Reading a nanobody's contacts on a DUF6916 domain, one substitution at a time

A lone lysine is the most distinctive feature of this site: a long, positively charged side chain on a strand whose neighbors include a glycine and a glutamate. The protein that carries it is a DUF6916 domain-containing protein from Gammaproteobacteria, and the binder is a nanobody, a single antibody domain that reaches its target mainly through three loops, CDR1, CDR2 and CDR3. Residues are numbered sequentially along each chain as shown.

Target sequence: MDSYNFRNLTSIIGEKITVTDKQGNQVQLTLSSVTKNKIDGEQWEAFTASYIGSDGFHIPQGTYSFKHELFGEKQLFLVPNSQTSYETVVTRERANLAEA

Starting binder sequence: QVQLQESGGGLVQAGGSLRLSCAVSGSVSSINTTGWYRQAPGKQREFVASILDGGNTFYRDSVKGRFTISRDNAKNTVYLQMNSLKPEDTAVYYCNADTAYLGGTGKAQDYWGQGTQVTVSS

The two are predicted to dock like this:
Amino acid sequence: MDSYNFRNLTSIIGEKITVTDKQGNQVQLTLSSVTKNKIDGEQWEAFTASYIGSDGFHIPQGTYSFKHELFGEKQLFLVPNSQTSYETVVTRERANLAEA
Amino acid sequence: QVQLQESGGGLVQAGGSLRLSCAVSGSVSSINTTGWYRQAPGKQREFVASILDGGNTFYRDSVKGRFTISRDNAKNTVYLQMNSLKPEDTAVYYCNADTAYLGGTGKAQDYWGQGTQVTVSS
Repeated sequence: MDSYNFRNLTSIIGEKITVTDKQGNQVQLTLSSVTKNKIDGEQWEAFTASYIGSDGFHIPQGTYSFKHELFGEKQLFLVPNSQTSYETVVTRERANLAEA
Repeated sequence: QVQLQESGGGLVQAGGSLRLSCAVSGSVSSINTTGWYRQAPGKQREFVASILDGGNTFYRDSVKGRFTISRDNAKNTVYLQMNSLKPEDTAVYYCNADTAYLGGTGKAQDYWGQGTQVTVSS
């Protein structure tokens, strides 16, 4: 079971997520919302996490390390939506009911 | 570097109010987020409220409608107005701030105050 999931992220809305690039530069983003996507259901886990940054930096599109105590460290593709807002989209087939 | 100084904690009866203050000094222009966390004995530290540089605010569900975070930029101070206090709000309240920076010489830094005790009696 992947700890970067809808339930876990919903429980930490408003908390800071550390985002690190390949050079080791870091920023803090605030998780602002988590929304299930249309394909989400029994077969697919699908959601969008939205993040807010700061006017002091802008993150170009790309893959970054996302870190928080609750989900550990995950490599995620980040898409900027504005100068200070960003999103990640997760779409993955759910594990069979016999697995965690 | 950033220094945080909390004040306003104390003992209050259930149903009462307190206002916590967090005075922020040092390199204040680099702060991205300021907020409040709390820790009760034997429990993990938990998020209470935050205010972002752009003015957005977020609250833990259990305090929504009772607590209000605000910022006075002229005083570099962030406040937590706590109303309708309950015994379960009893905790040490910590002010927290972060500075986040990509591509420069800075690193993301997380600053914490020493904490202020809030005790809500029956």

The lysine is the target's Lys16. In the starting model, binder residues Asp98 and Asp110, both in CDR3, form salt bridges with it, Asn96 hydrogen-bonds to it, and Thr33 of CDR1 rests against it. Nearby, CDR2 residues Leu52 and Phe58 cover a less polar patch that includes the target's Thr30 and Ile52. Further along, CDR3 runs beside the target's Gln26, Val27 and Gln28, and Ala100 meets the loop residue Phe57.

Structures and outcomes alike are computed here, not measured: each complex is a predicted model, and each design is judged by how good its modelled interface looks. Whether any of these designs really binds is unknown. Each trial starts from the reference, the best-ranked design so far, and a substitution is carried forward only if it ranks higher.

What happens with tryptophan in place of Phe58? This CDR2 phenylalanine lies against the target's Gly14, Thr30 and Ser32. The variant ranks lower, so the starting design remains the reference. The model no longer settles on a trustworthy placement, which leaves no new contacts to read. Tryptophan's larger ring system may simply be too big for the space that phenylalanine fills.

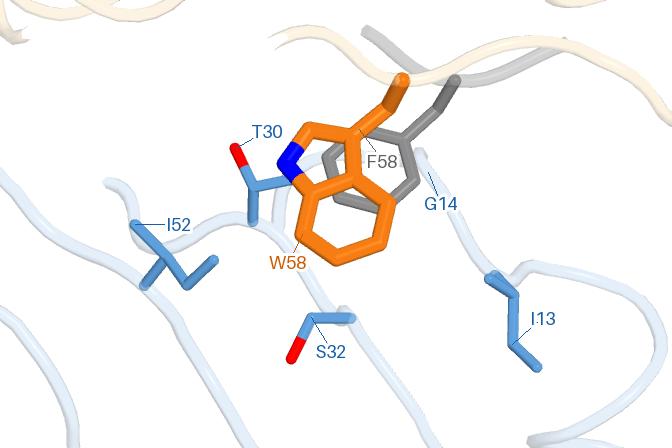
Close-up of tryptophan in place of Phe58, with the old side chain gray, the new one orange and the target's residues, including Gly14, Thr30 and Ser32, blue. In every panel, a dashed line is a polar contact in that particular model; the description keeps to bonds found in a majority of the models.

Does methionine in place of Leu102 change anything? The leucine sits in CDR3 and has only slight contact with the target's Gln26. The two designs rank about level, and the reference stays. Methionine makes no steady contact of its own, while the binder's Asp110 gains a hydrogen bond to the target's Gln28. Both side chains are nonpolar and similar in size, which may be why so little changes.

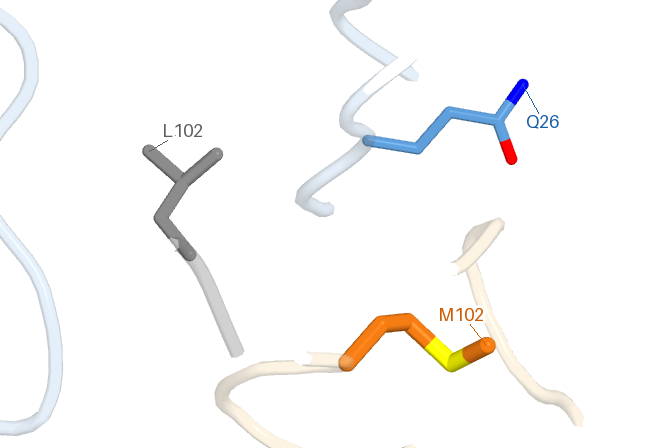
Close-up of methionine in place of Leu102 near the target's Gln26, with the old binder laid onto the new pose.

Now two CDR3 changes together: what do glycine in place of Asp98 and glutamate in place of Gln109 do? Asp98 rests against the target's Lys16 and Gln28 and forms a salt bridge with the lysine; Gln109 has no steady contact. The pair ranks higher and becomes the new reference. Gly98 now only grazes Lys16 and Gln28, Glu109 lightly meets Gln28, and the binder's framework residue Tyr37 gains a hydrogen bond to the target's Glu15. Giving up a salt bridge may cost little because Asp110 can still pair with Lys16, but the contacts don't show which substitution helps.

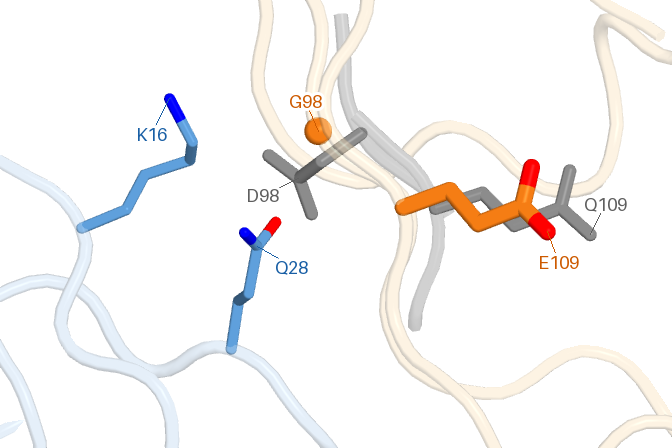
Close-up of glycine in place of Asp98 and glutamate in place of Gln109, with the target's Lys16 and Gln28.

Would a smaller side chain serve at position 58? Here valine takes the place of Phe58, which still lies against the target's Gly14, Thr30 and Ser32. Predicted affinity falls sharply, and the reference is unchanged. No dependable placement emerges for the variant. Valine is nonpolar too, but it is much smaller and has no ring, so it probably cannot cover the same surface.

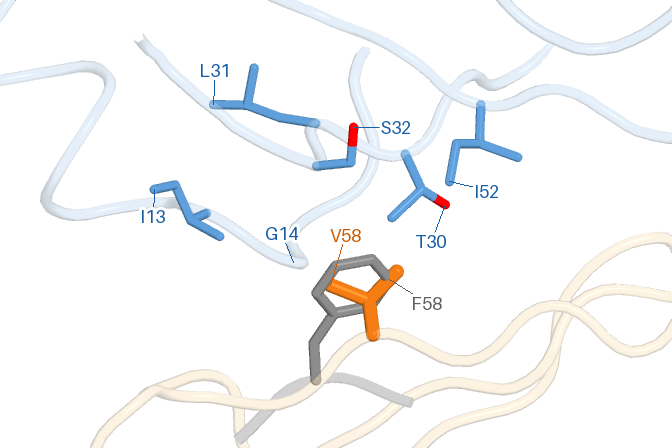
Close-up of valine in place of Phe58, with target residues including Gly14, Thr30, Ser32 and Ile52.

How does CDR3 take valine in place of Gly98 together with lysine in place of Ala108? Gly98 has light contact with the target's Lys16 and Gln28. Ala108 lies against Gln28, and its backbone hydrogen-bonds to Gln26. The double variant ranks far lower and is dropped. Its modelled interface is too uncertain to interpret. Both side chains are bulkier than those they replace, which may crowd a close-fitting stretch, though the trial cannot say which one does the harm.

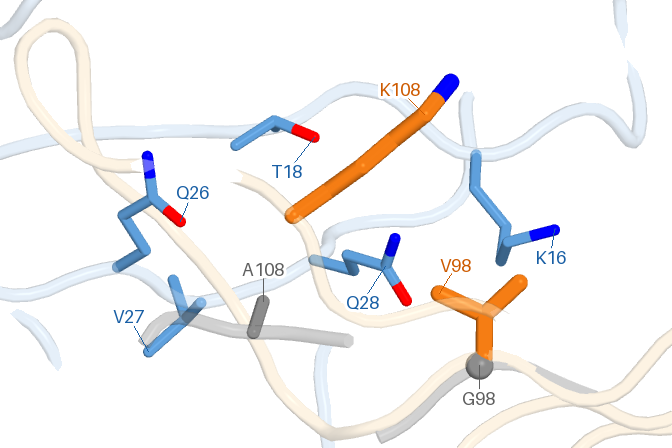
Close-up of valine in place of Gly98 and lysine in place of Ala108, the variant laid onto the earlier design's pose, with target residues including Lys16, Gln26 and Gln28.

What of glutamine in place of Ser50? This serine, at the start of CDR2, uses its side chain to hydrogen-bond to the backbone of the target's Gly14. The variant ranks far below the reference, which stands. The model cannot place it reliably. Glutamine is also polar and could in principle hydrogen-bond, so its extra length is the likelier problem.

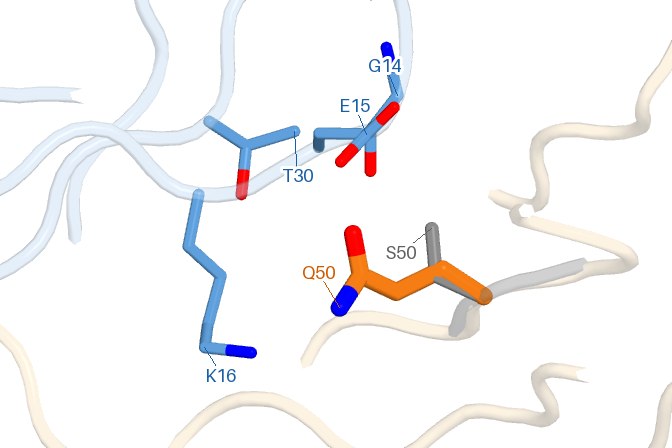
Close-up of glutamine in place of Ser50, the variant laid onto the earlier design's pose, with target residues including Gly14 and Glu15.

Three substitutions come next: valine in place of Thr33, glutamate in place of Leu52 and alanine in place of Phe58. How do they fare as a set? Thr33 rests against the target's Lys16, Leu52 against Thr30 and Ile52, and Phe58 against Gly14, Thr30 and Ser32. Predicted affinity drops by a wide margin, and nothing is carried forward. No believable interface remains to describe. The set puts a charge beside the nonpolar Ile52 and also removes an aromatic ring, a plausible source of trouble, but the three effects cannot be separated.

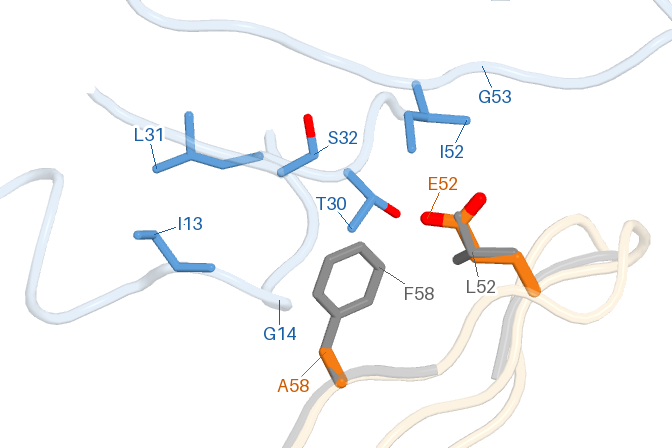
Close-up of glutamate in place of Leu52 and alanine in place of Phe58, the variant laid onto the earlier design's pose, with target residues including Gly14, Thr30 and Ile52.

Can Tyr101 do without its hydroxyl group? Phenylalanine in place of Tyr101 tests exactly that, in a part of CDR3 that lightly meets the target's Asn25, Gln26 and Val27. The variant ranks lower, and the reference is kept. Yet the model shows gains: a hydrogen bond between the backbones of Phe101 and the target's Gln26, and binder Leu102 now resting against the target's Phe57. The listed contacts therefore don't explain the drop.

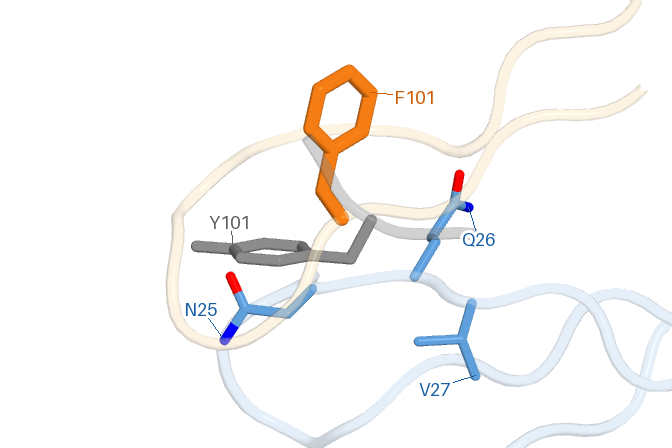
Close-up of phenylalanine in place of Tyr101, with the target's Asn25, Gln26 and Val27.

And if Tyr101 loses its whole side chain? Glycine in place of Tyr101 removes the light contacts with the target's Asn25, Gln26 and Val27. The result ranks far lower, so the reference holds. The model offers no pose worth reading. Glycine is also the most flexible residue, and a looser loop may be part of the cost.

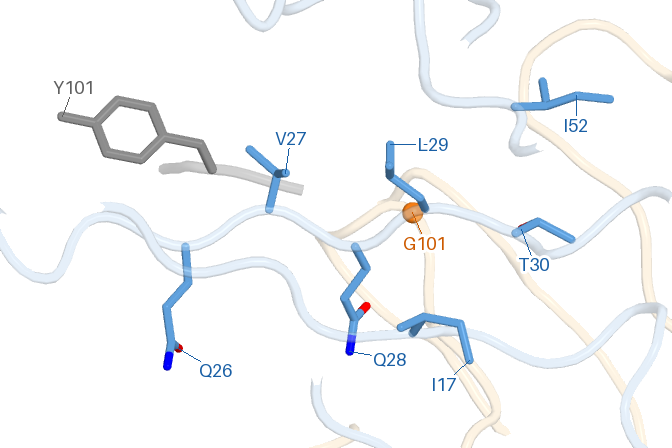
Close-up of glycine in place of Tyr101, the variant laid onto the earlier design's pose, with target residues including Gln26, Val27 and Gln28.

What if tyrosine is placed at two sites, in place of Phe58 and in place of Glu109? Phe58 covers the target's Gly14, Thr30 and Ser32, while Glu109 only skims Gln28. Predicted affinity falls steeply, and the reference does not change. The complex can no longer be modelled with any certainty. At position 58 the change adds a polar hydroxyl to a ring that sits close to the target, which may be unwelcome, but the change at 109 could be equally to blame.

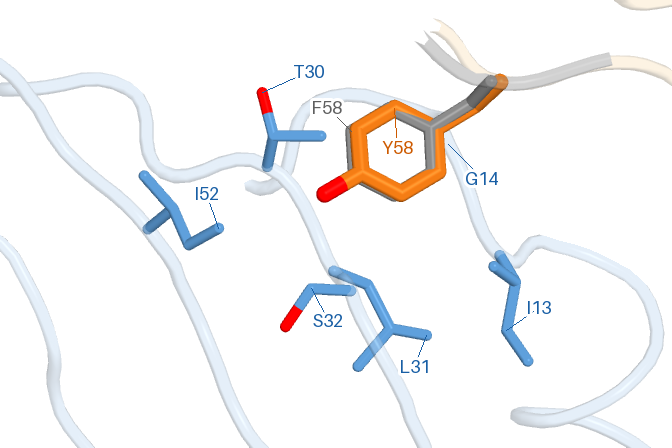
Close-up of tyrosine in place of Phe58, with target residues including Gly14, Thr30, Ser32 and Ile52.

Tyrosine can also be tried beside the lysine: what follows from tyrosine in place of Gly98 and in place of Asp110? Gly98 brushes the target's Lys16 and Gln28; Asp110 forms a salt bridge with Lys16. This pair ranks far lower and is set aside. The prediction gives no settled arrangement. Losing the negative charge that pairs with Lys16 is a likely factor, although the bulk added at position 98 is tested at the same time.

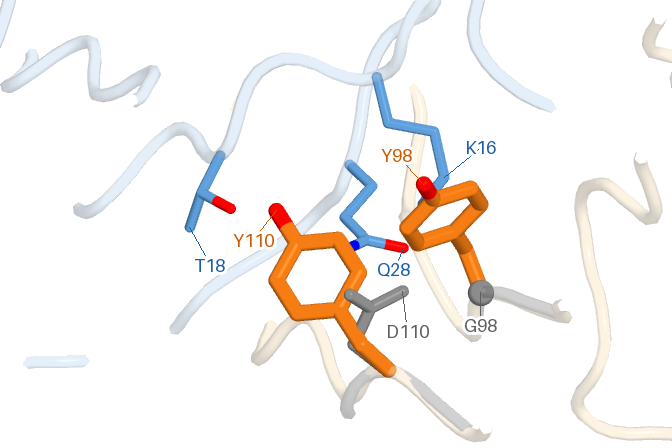
Close-up of tyrosine in place of Gly98 and Asp110, the variant laid onto the earlier design's pose, with the target's Lys16, Thr18 and Gln28.

How does the reference respond to tryptophan in place of Phe58, glutamate in place of Asn96 and alanine in place of Gly106? Phe58 covers the target's Gly14, Thr30 and Ser32. Asn96 hydrogen-bonds to Lys16, and Gly106 shares a backbone-to-backbone hydrogen bond with Gln26. The triple variant ranks far lower, leaving the reference in place. Its pose is too doubtful to yield contacts. Glutamate might have been expected to suit a lysine, so the trouble may lie with the other two changes, but this trial cannot settle it.

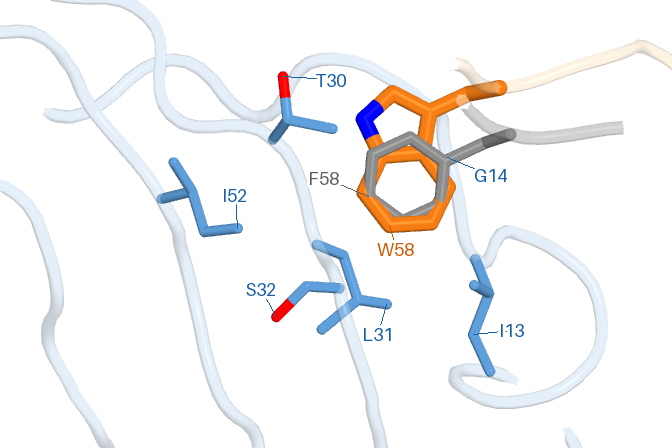
Close-up of tryptophan in place of Phe58, with target residues including Gly14, Thr30, Ser32 and Ile52.

Taken alone, what does tyrosine in place of Asn96 do? The asparagine, at the base of CDR3, hydrogen-bonds to the target's Lys16. The variant ranks lower, and the reference stays. Tyr96 only grazes the target's Gly14. Binder residues Asn32 and Thr33 each gain a hydrogen bond to Lys16, but Asp110 loses its salt bridge with that lysine. Trading a charge pair for neutral hydrogen bonds is a reasonable explanation for the decline.

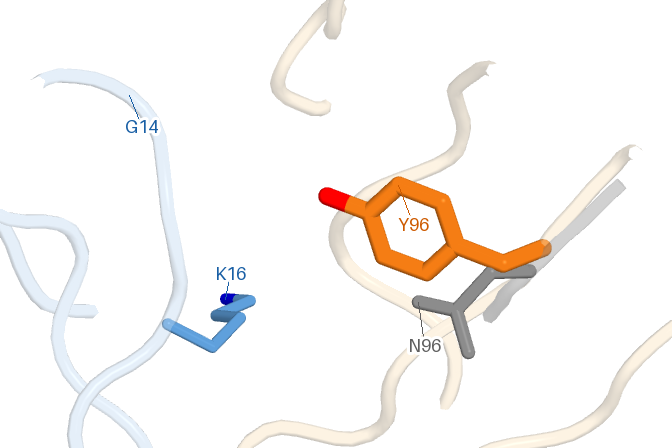
Close-up of tyrosine in place of Asn96, with the target's Gly14 and Lys16.

Next, tryptophan in place of Leu52, tyrosine in place of Ala100 and serine in place of Tyr101: what is their joint effect? Leu52 lies against the target's Thr30 and Ile52, Ala100 against Phe57, and Tyr101 lightly meets Asn25, Gln26 and Val27. Predicted affinity falls a long way, and none of the three is kept. The model loses its hold on the complex. Two of the new side chains are large aromatics where smaller ones sat close to the target, so crowding is plausible, with no way to divide the blame.

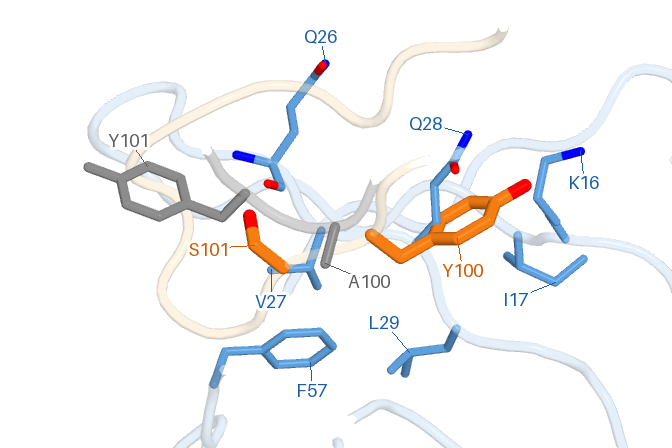
Close-up of tyrosine in place of Ala100 and serine in place of Tyr101, the variant laid onto the earlier design's pose, with target residues including Gln26, Val27 and Phe57.

What does a slightly shorter side chain do in CDR2, with valine in place of Leu52? The leucine rests against the target's Thr30 and Ile52. This variant ranks higher and becomes the reference. Val52 keeps Thr30 but gives up Ile52, which the binder's Asn56 now covers. Phe58 also reaches the target's Ile13, and Thr33 gains a hydrogen bond to Thr30, while Gly106 loses its backbone hydrogen bond with Gln26. The smaller valine may let the neighboring residues settle closer.

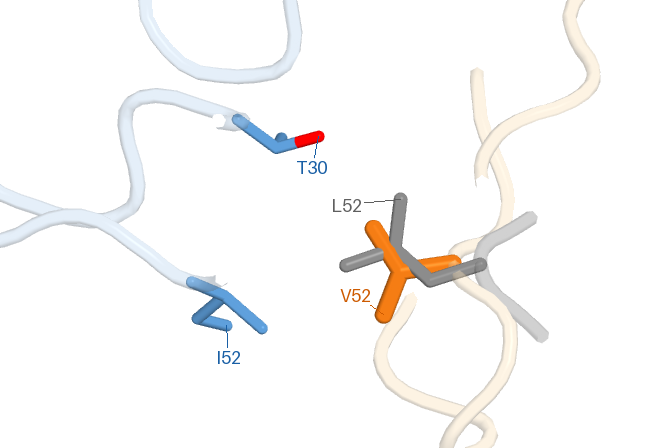
Close-up of valine in place of Leu52, with the target's Thr30 and Ile52.

Can CDR3 accept lysine in place of Gly98, threonine in place of Gly106 and aspartate in place of Glu109? In the current reference all three positions touch the target lightly: Gly98 at Lys16 and Gln28, Gly106 at Gly24 and Gln26, Glu109 at Gln28. The set ranks far lower, and the reference is unchanged. No firm pose is predicted. Lysine at 98 would bring a second positive charge near the target's Lys16, a likely source of repulsion, but the other two changes may matter as well.

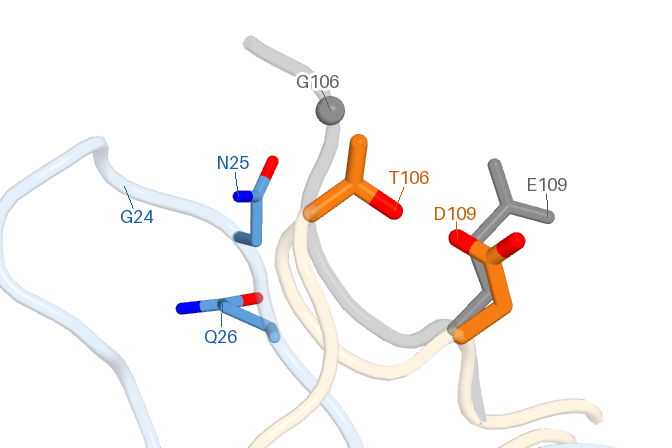
Close-up of threonine in place of Gly106 and aspartate in place of Glu109, the variant laid onto the earlier design's pose, with the target's Gly24, Asn25 and Gln26.

What about threonine in place of Tyr101, which has light contact with the target's Asn25, Gln26 and Val27? Predicted affinity rises, and threonine is carried forward. Thr101 itself makes only light contact, with Gln26, Gly56 and Phe57. Around it, the backbones of Thr99 and Gly106 gain hydrogen bonds to Gln28 and Asn25, and Gly103 forms one backbone to backbone with Gly56; Gly104 loses its backbone bond to Asn25. The gain seems to come less from the new side chain than from how the loop now lies along the target.

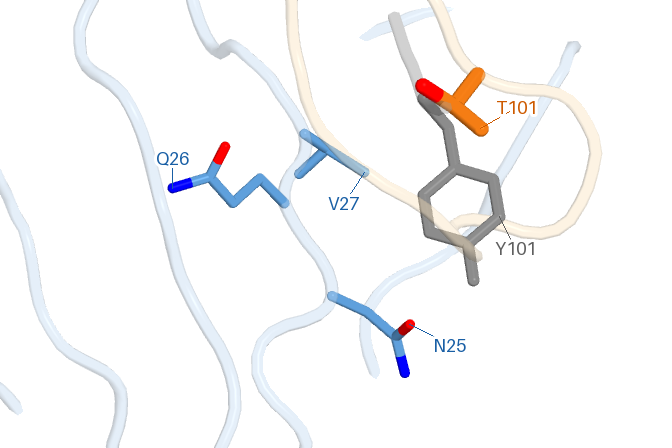
Close-up of threonine in place of Tyr101, with the target's Asn25, Gln26 and Val27.

How do arginine in place of Ser30, glycine in place of Asn32 and phenylalanine in place of Lys107 act together? Ser30, in CDR1, has no steady contact. Asn32 hydrogen-bonds through its side chain to the backbone of the target's Gln28 and rests against Ser54. Lys107, in CDR3, hydrogen-bonds to the backbone of Gly24 and lies against Gln26. The triple variant ranks higher and becomes the reference. Arg30 now rests against the target's Gly56, Gly32 has no steady contact, and Phe107 keeps Gln26 but not the hydrogen bond. Arginine's long reach may offset some of what is lost, but the three contributions remain tangled.

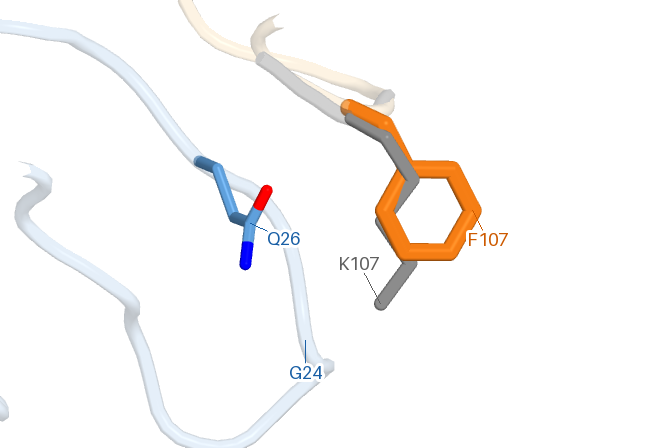
Close-up of phenylalanine in place of Lys107, with the target's Gly24 and Gln26.

Do larger nonpolar side chains suit CDR3, with leucine in place of Gly98 and isoleucine in place of Ala108? Gly98 skims the target's Lys16 and Gln28; Ala108 lies against Gln26 and Gln28 and hydrogen-bonds to Gln26 through its backbone. The pair ranks far lower, and the reference stays. The model finds no convincing placement. Added bulk where the loop runs close to the strand is the simplest explanation, though either position could be responsible.

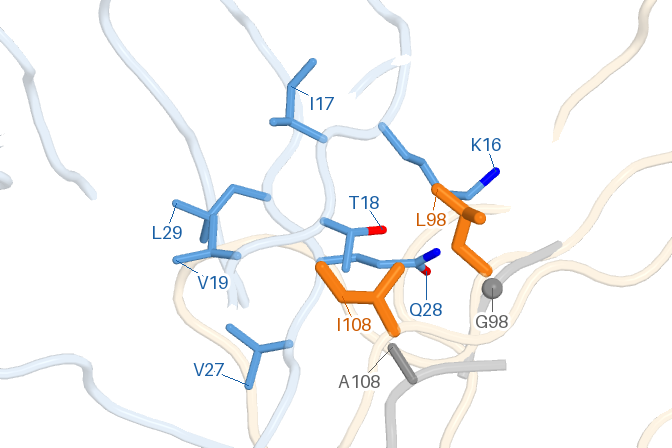
Close-up of leucine in place of Gly98 and isoleucine in place of Ala108, the variant laid onto the earlier design's pose, with target residues including Lys16, Val27 and Gln28.

The best design overall is therefore the one with arginine at 30, glycine at 32, valine at 52, glycine at 98, threonine at 101, phenylalanine at 107 and glutamate at 109. It ranks far higher than the starting design, and its interface is predicted with confidence.

Final binder sequence: QVQLQESGGGLVQAGGSLRLSCAVSGSVSRIGTTGWYRQAPGKQREFVASIVDGGNTFYRDSVKGRFTISRDNAKNTVYLQMNSLKPEDTAVYYCNAGTATLGGTGFAEDYWGQGTQVTVSS

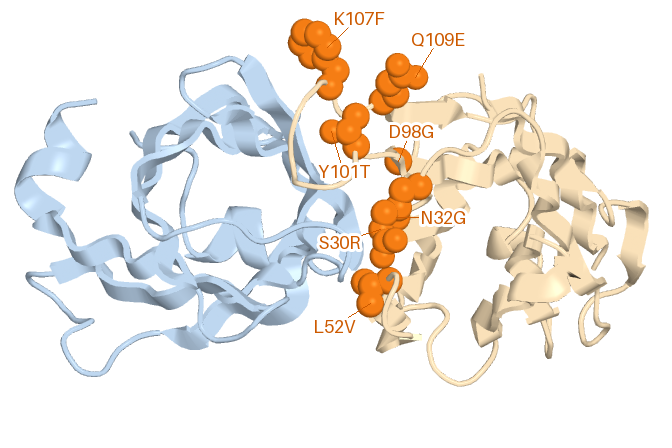
The whole final complex, with the target pale blue, the binder pale orange and the side chains that differ from the start shown as orange spheres.

What does this target want from a binder? Around its Lys16, the predictions favor a negative charge at binder position 110 and asparagine at 96. Tyrosine at 96 ranks lower on its own, and the one trial that removes the acid at 110 does far worse, though position 98 changes with it. A second acid, at 98, appears dispensable. Glycine there belongs to every improved design since it arrived, and valine, tyrosine, lysine and leucine all fail, but always alongside other changes.

Against the target's Gly14, Thr30 and Ser32, the predictions favor phenylalanine at 58. Tryptophan and valine each do worse alone, and tyrosine and alanine fail in company. Beside it, position 52 suits a modest nonpolar side chain, with valine ahead of leucine; glutamate and tryptophan appear only in failed sets. Position 50 favors a small serine that can reach the backbone of Gly14, not a longer glutamine.

Along the target's Gln26 and Gln28, much of CDR3's hold comes from its backbone, so small residues at 106 and 108 look sensible; every larger replacement there fails, though never alone. At 101, threonine outranks tyrosine, while phenylalanine and glycine fall below it. Arginine at 30, glycine at 32 and phenylalanine at 107 are favored only as a group. The main things to avoid are bulk where CDR3 runs close to the strand, a positive charge near Lys16, and any change that costs Asp110 its salt bridge.